Q: A phenylalanine sits in a loop of the target, a DUF2922 domain-containing protein from Enterococcaceae, and a nanobody lies against it. These are the sequences.

Target: MKKLNLNFLNEENKKTTLVPKVASQELTKDEVKDAMMAISALGIFEANGKQLYVTPKSAHYSETIITELF

Starting nanobody: DVQLVESGGGSVQAGGSLRLSCAASGKISNVILMGWFRQAPGKEREGVAAGEVGRDSTYYADSVKGRFTVSLDNAENTVYLQMNSLKPEDTALYYCAALDLSKTDSRDPLGAFYWGQGTQVTVSS

Predicted complex (target, then binder):
């Protein structure tokens, strides 16, 4: 199953990524953008006094395929 | 669609405690975050606390850190808010919210959220 990677910039303009535990495998660009905007607008995602998910940057699905040779 | 059913609001004296609960049902497979917002009279709705579905990660507004605890029961699709050491400034209408990856509304920055009906919390001095 593919993992959905939501890539943000934090308040220091450094990359932070939110990976939901489960996500539909067929989300559209607009659906993902709207969800990321809502996450940024919530304003409570903070670690060590720094906001984590300030600016939506990009999103992608990822998966690992293992092909056994032995 | 997601349905959210809240309970647990009421009136208490300053220093008291309340526990809110909210059960989610319907098409919840894309709900990745559940939490609580509040709105006091004459103020904008603000985020209070939230947790990631299926993970241990929780997040709090600065004004409630150390006093409120959010928790999720993933088996029951229920989010709780334990509110301790309540202050008069915590008086507000508290809304359960669920962030759904597949919900869109370009007119609303919070358009990806489903909302409960709200439950009143009143803290008297």
């Amino acid at each position: 199953m593919k993992k959905l990677n939501l890539n943000f910039l934090n308040e220091e303009n450094k990359k932070t990524t939110l990976v939901p535990k489960v996500a539909s495998q067929e989300l559209t660009k607009d659906e993902v953008k709207d969800a990321m905007m809502a996450i940024s607008a919530l304003g409570i995602f903070e670690a060590n006094g720094k906001q984590l998910y300030v600016t939506p940057k990009s999103a992608h699905y990822s998966e690992t395929i293992i092909t056994e040779l032995f | 669609d997601v349905q959210l059913v809240e309970s647990g609001g009421g009136s208490v004296q300053a220093g008291g405690s309340l526990r809110l609960s909210c059960a989610a049902s319907g098409k919840i497979s894309n709900v990745i975050l559940m939490g609580w917002f509040r709105q006091a009279p004459g103020k904008e709705r603000e985020g209070v606390a939230a947790g990631e579905v299926g993970r241990d990660s929780t997040y709090y507004a600065d004004s409630v850190k150390g006093r409120f605890t959010v928790s999720l029961d993933n088996a029951e699709n229920t989010v709780y808010l334990q509110m301790n050491s309540l202050k008069p400034e915590d008086t507000a209408l508290y809304y359960c919210a669920a962030l759904d990856l597949s919900k869109t509304d370009s007119r609303d920055p919070l358009g990806a959220f489903y909302w409960g009906q709200g439950t009143q919390v009143t803290v008297s001095s």

How should I read the trials?

A: The structures and the changes in binding all come from computation, not measurement. Numbering runs sequentially along each chain, without an antibody scheme. Substitutions are in the binder, and the residues they touch are the target's. Each trial is compared with the baseline, the best design so far.

Q: What about G to R at position 54, L to F at 101 and K to A at 103?

A: In CDR2, G54 grazes K21. In CDR3, L101 rests on L4, A23 and L27, and K103 brushes D34. The set is expected to hurt. No reliable pose emerges, and no single substitution can be blamed.

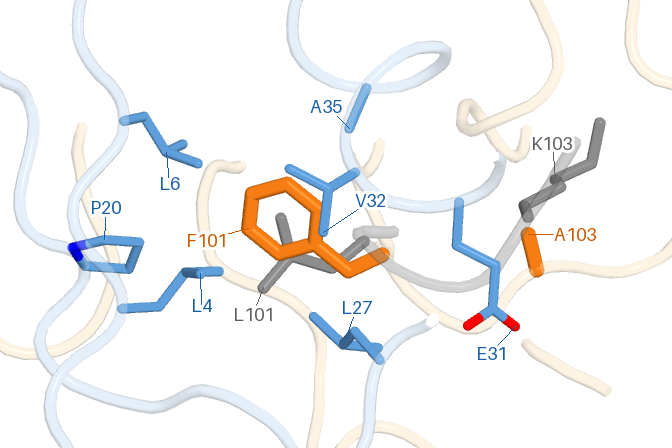
L to F at 101 and K to A at 103 near target L4, L27 and E31, with old side chains gray, new ones orange and target residues blue. In every panel, a dashed line is a polar contact in that particular model; the text follows the consensus of the predictions, so the two can differ.

Q: And N to D at position 30, I to V at 32 and T to A at 104?

A: In CDR1, N30 hydrogen-bonds to the S24 backbone and I32 touches P20, while T104 in CDR3 meets E31 and D34. A weaker binder is expected, with uncertain placement. Trimming two contacting side chains may contribute.

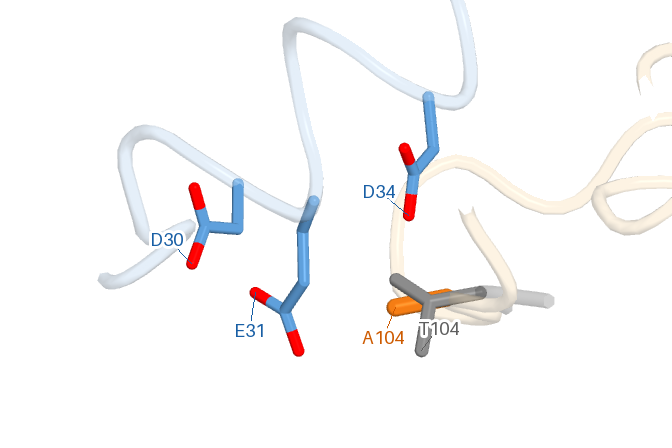
T to A at 104 beside target D30, E31 and D34.

Q: P to T at position 109?

A: This CDR3 proline skims M37, A38 and A41. The substitution is predicted to be tolerated but is not kept. Threonine touches them just as lightly.

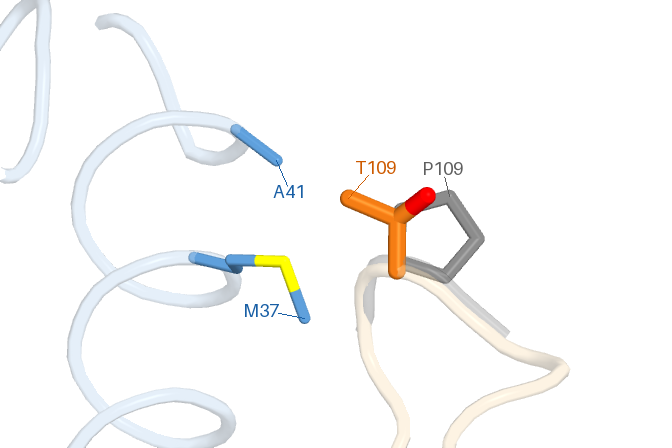
P to T at 109 beside target M37 and A41.

Q: S to A at position 29?

A: S29, in CDR1, hardly reaches V22. No real change is expected, and the baseline stays. Alanine is equally peripheral.

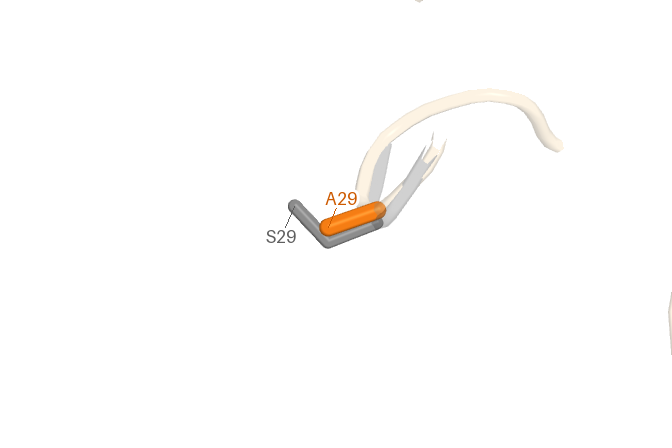
S to A at 29, with no target residue close enough to draw.

Q: L to R at position 33, Y to F at 59 and L to Q at 101?

A: L33 in CDR1 touches F45, the loop phenylalanine. Y59 in CDR2 covers I44 and F45, and L101 sits against L4, A23 and L27. The combination is predicted to be severely damaging and has no dependable pose. Arginine and glutamine probably suit these greasy surfaces poorly.

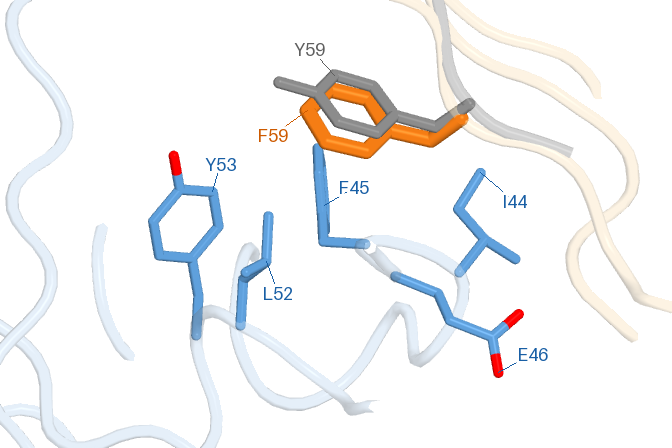
Y to F at 59, laid onto the earlier design's pose, near target I44, F45 and E46.

Q: F to I at position 113?

A: F113, in CDR3, lies on A38 and L42 of a target helix. This is expected to help greatly and becomes the baseline. Isoleucine keeps both partners, and the binder's L33 now reaches I39. The smaller side chain may let the surfaces settle closer.

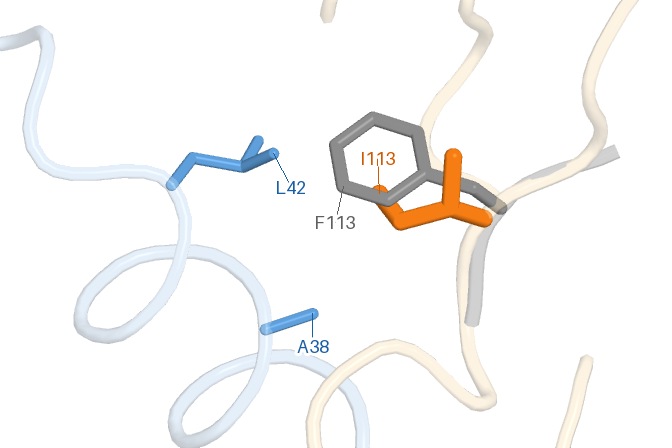
F to I at 113 against target A38 and L42.

Q: D to Y at position 105?

A: D105, in CDR3, has a backbone hydrogen bond with D34. The variant is expected to be a weaker binder. Tyrosine only grazes D34, and the binder's T104 loses that contact too, suggesting the loop shifts.

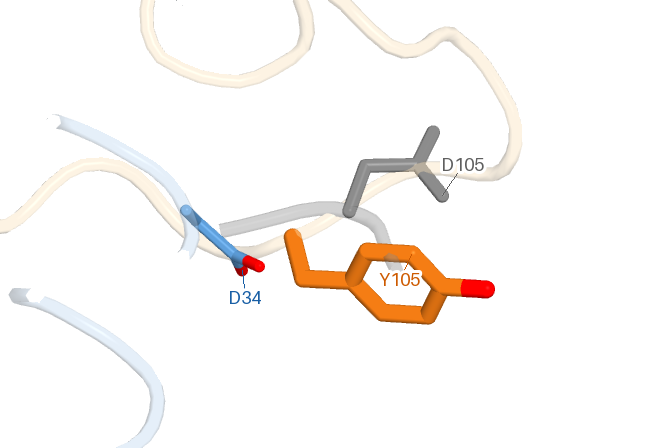
D to Y at 105 beside target D34.

Q: L to W at position 99?

A: L99, in CDR3, nestles against A38 and I39. The substitution is expected to hurt badly. Tryptophan keeps both and adds L42, so the contacts do not explain the loss, though crowding might.

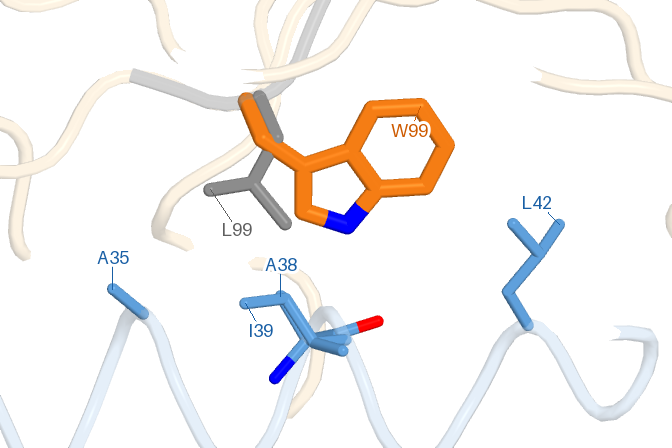
L to W at 99 near target A38, I39 and L42.

Q: L to F at position 101, D to N at 108 and A to S at 112?

A: All are in CDR3. L101 contacts L4, A23 and L27, D108 has no lasting partner, and A112 touches A35. Together they are predicted to be damaging. F101 trades A23 for L6, P20 and A35, N108 stays free, and S112 hydrogen-bonds to the A35 backbone. The added contacts leave the loss unexplained.

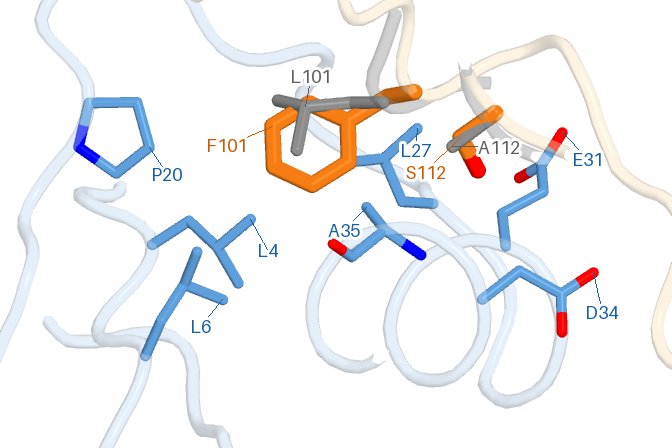
L to F at 101 and A to S at 112 near target L4, L27 and A35.

Q: G to W at position 54, R to Y at 55 and Y to I at 59?

A: Along CDR2, G54 skims K21, R55 lies on K21 and hydrogen-bonds to the V19 backbone, and Y59 covers I44 and F45. A much weaker binder is expected, without a trustworthy pose. The loop may lose several supports at once.

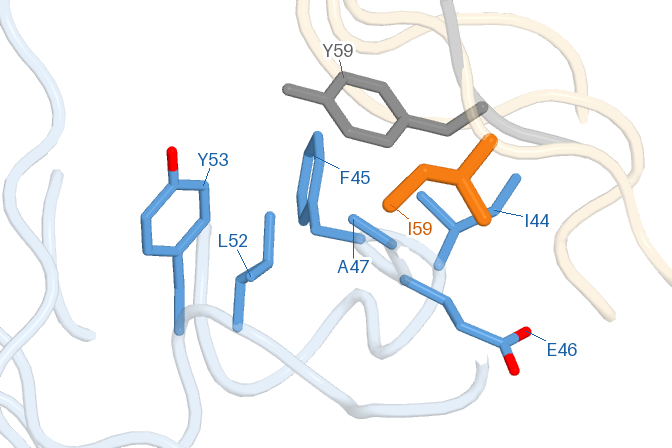
Y to I at 59, laid onto the earlier design's pose, near target I44, F45 and L52.

Q: N to T at position 30?

A: N30 rests on S24 and hydrogen-bonds to its backbone. This is expected to hurt. Threonine only brushes S24, probably being too short to make the bond.

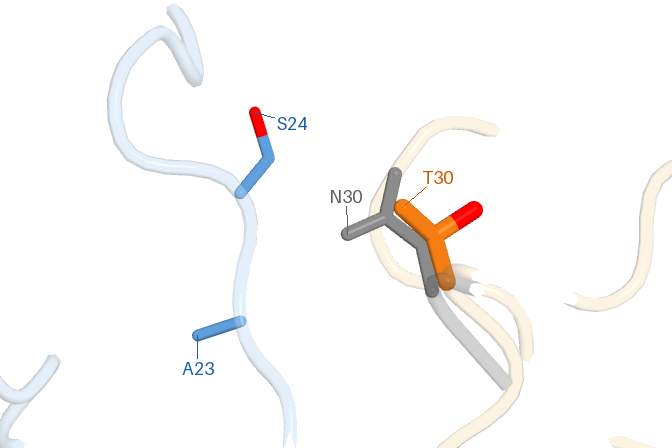
N to T at 30 beside target A23 and S24.

Q: A to V at position 112?

A: A112 sits against A35. The substitution is predicted to be damaging. Valine only grazes D34, A35 and A38, and a backbone hydrogen bond between the binder's P109 and the target's A38 disappears. Extra bulk may push the loop off the helix.

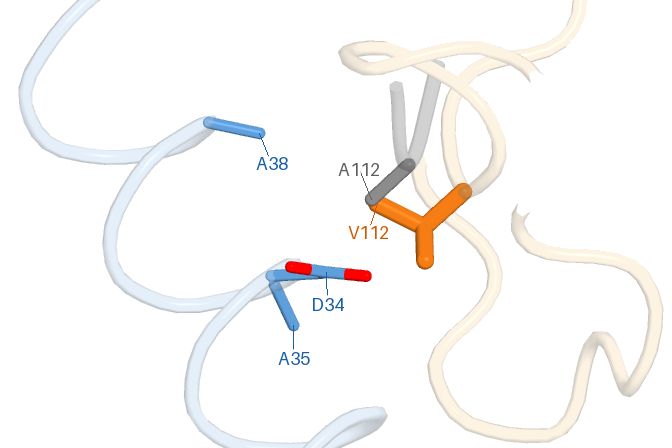
A to V at 112 near target D34, A35 and A38.

Q: S to G at position 29, P to V at 109 and A to L at 112?

A: S29 skims V22, P109 has that backbone bond with A38, and A112 meets A35. The set is expected to hurt severely, and its pose is unresolved. Bulk at 112 is a suspect, given the valine result.

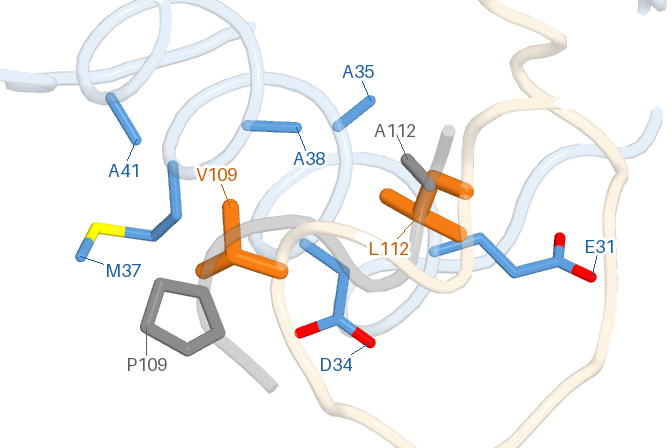
P to V at 109 and A to L at 112 near target A35, A38 and A41.

Q: S to K at position 102?

A: S102, in CDR3, lightly touches L27 and E31. This is predicted to be advantageous and joins the baseline. Lysine lies along both and forms a salt bridge with E31, the likely source of the gain. Elsewhere, the binder's W115 picks up L42 and its A112 leaves A35.

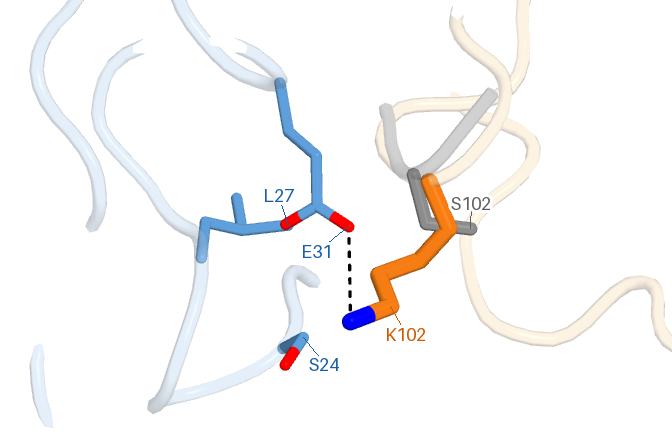
S to K at 102 beside target L27 and E31.

Q: K to W at position 102?

A: K102 leans on L27 and pairs with E31. A far weaker binder is expected, with no convincing pose. Tryptophan cannot form the salt bridge and may be too bulky.

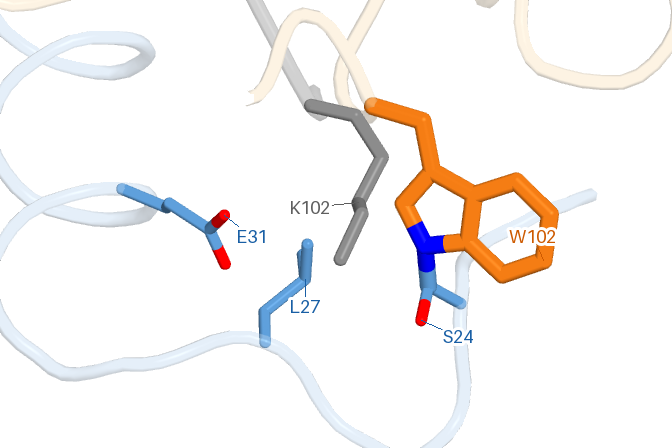
K to W at 102 beside target L27 and E31.

Q: G to S at position 54?

A: G54 makes slight contact with K21. The substitution is expected to hurt. Serine touches K21 more fully, which does not explain the loss. The loop may need glycine's backbone freedom.

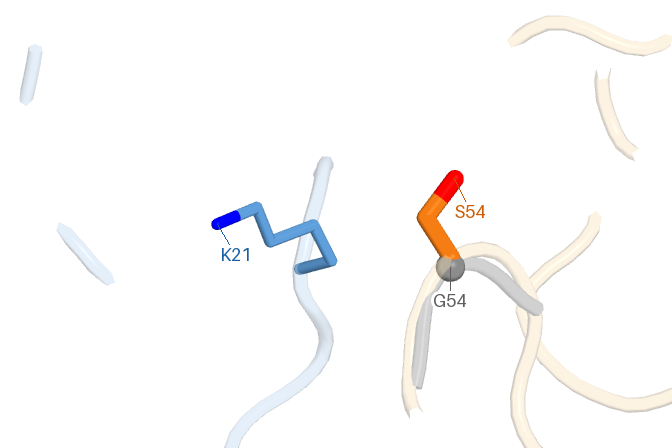
G to S at 54 beside target K21.

Q: L to F at position 33, A to I at 50 and P to A at 109?

A: L33 touches I39 and F45, A50 in CDR2 hardly reaches I44, and P109 bonds to A38 backbone to backbone. The variant is expected to be a stronger binder, and all three carry forward. F33 adds L18, I50 presses on I44 and F45, and A109 keeps the bond. The binder's Y59 gains L52, while its W115 loses L42. Fuller hydrophobic packing around F45 is a plausible reason, though no substitution is isolated.

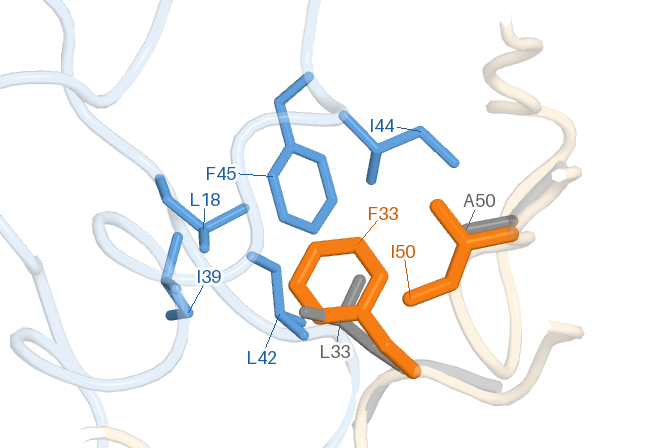
L to F at 33 and A to I at 50 near target L18, I44 and F45.

Q: G to P at position 54, L to W at 101 and K to F at 102?

A: G54 brushes K21, L101 rests on L4, A23 and L27, and K102 pairs with E31. This is predicted to be highly damaging, leaving the pose in doubt. Stiffening CDR2, crowding at 101 and removing the charge could all contribute.

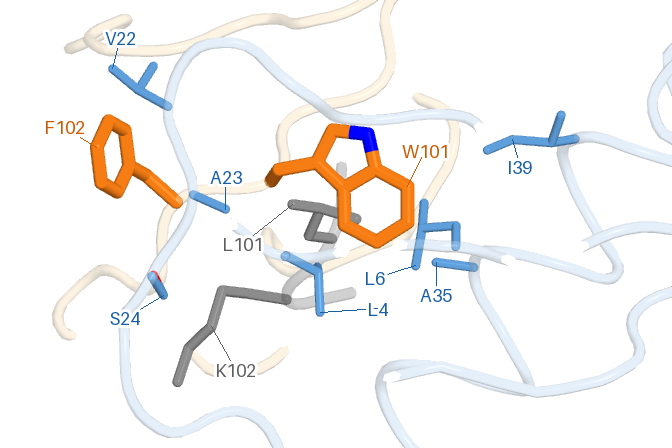
L to W at 101 and K to F at 102 near target L4, A23 and S24.

Q: Which design is best overall?

A: The one carrying F33, I50, K102, A109 and I113. It is expected to be a much stronger binder than the start, and its interface is modelled with confidence.

Final nanobody: DVQLVESGGGSVQAGGSLRLSCAASGKISNVIFMGWFRQAPGKEREGVAIGEVGRDSTYYADSVKGRFTVSLDNAENTVYLQMNSLKPEDTALYYCAALDLKKTDSRDALGAIYWGQGTQVTVSS

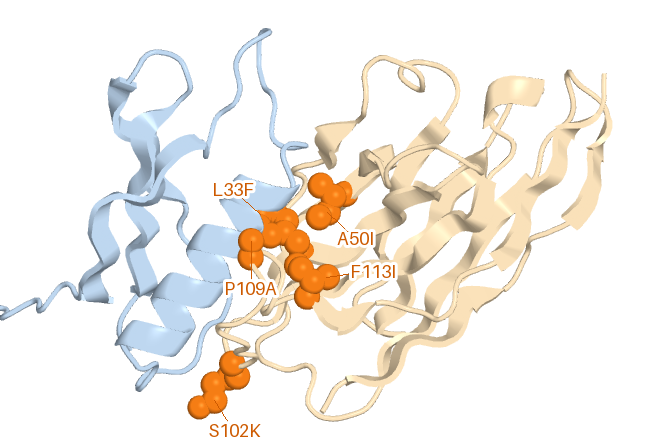
The final complex, target pale blue and binder pale orange, with side chains that differ from the start as orange spheres.

Q: What does this target want from a binder?

A: The predictions favor hydrophobic cover around the target's I44 and F45, supplied by the binder's F33, I50 and Y59. Along the helix at A38, I39 and L42, they favor medium aliphatic side chains, L99 and I113, over aromatic rings. Leucine stays at 101, although its replacements appear only in combinations.

Among polar contacts, they favor lysine at 102 facing E31, asparagine at 30 for the S24 backbone, and aspartate at 105 beside D34. The binder's R55 and K65 also retain their links to V19 and E46. The predictions argue against replacing G54, enlarging A112 or putting tryptophan at 99 or 102, even where a larger side chain touches more of the target.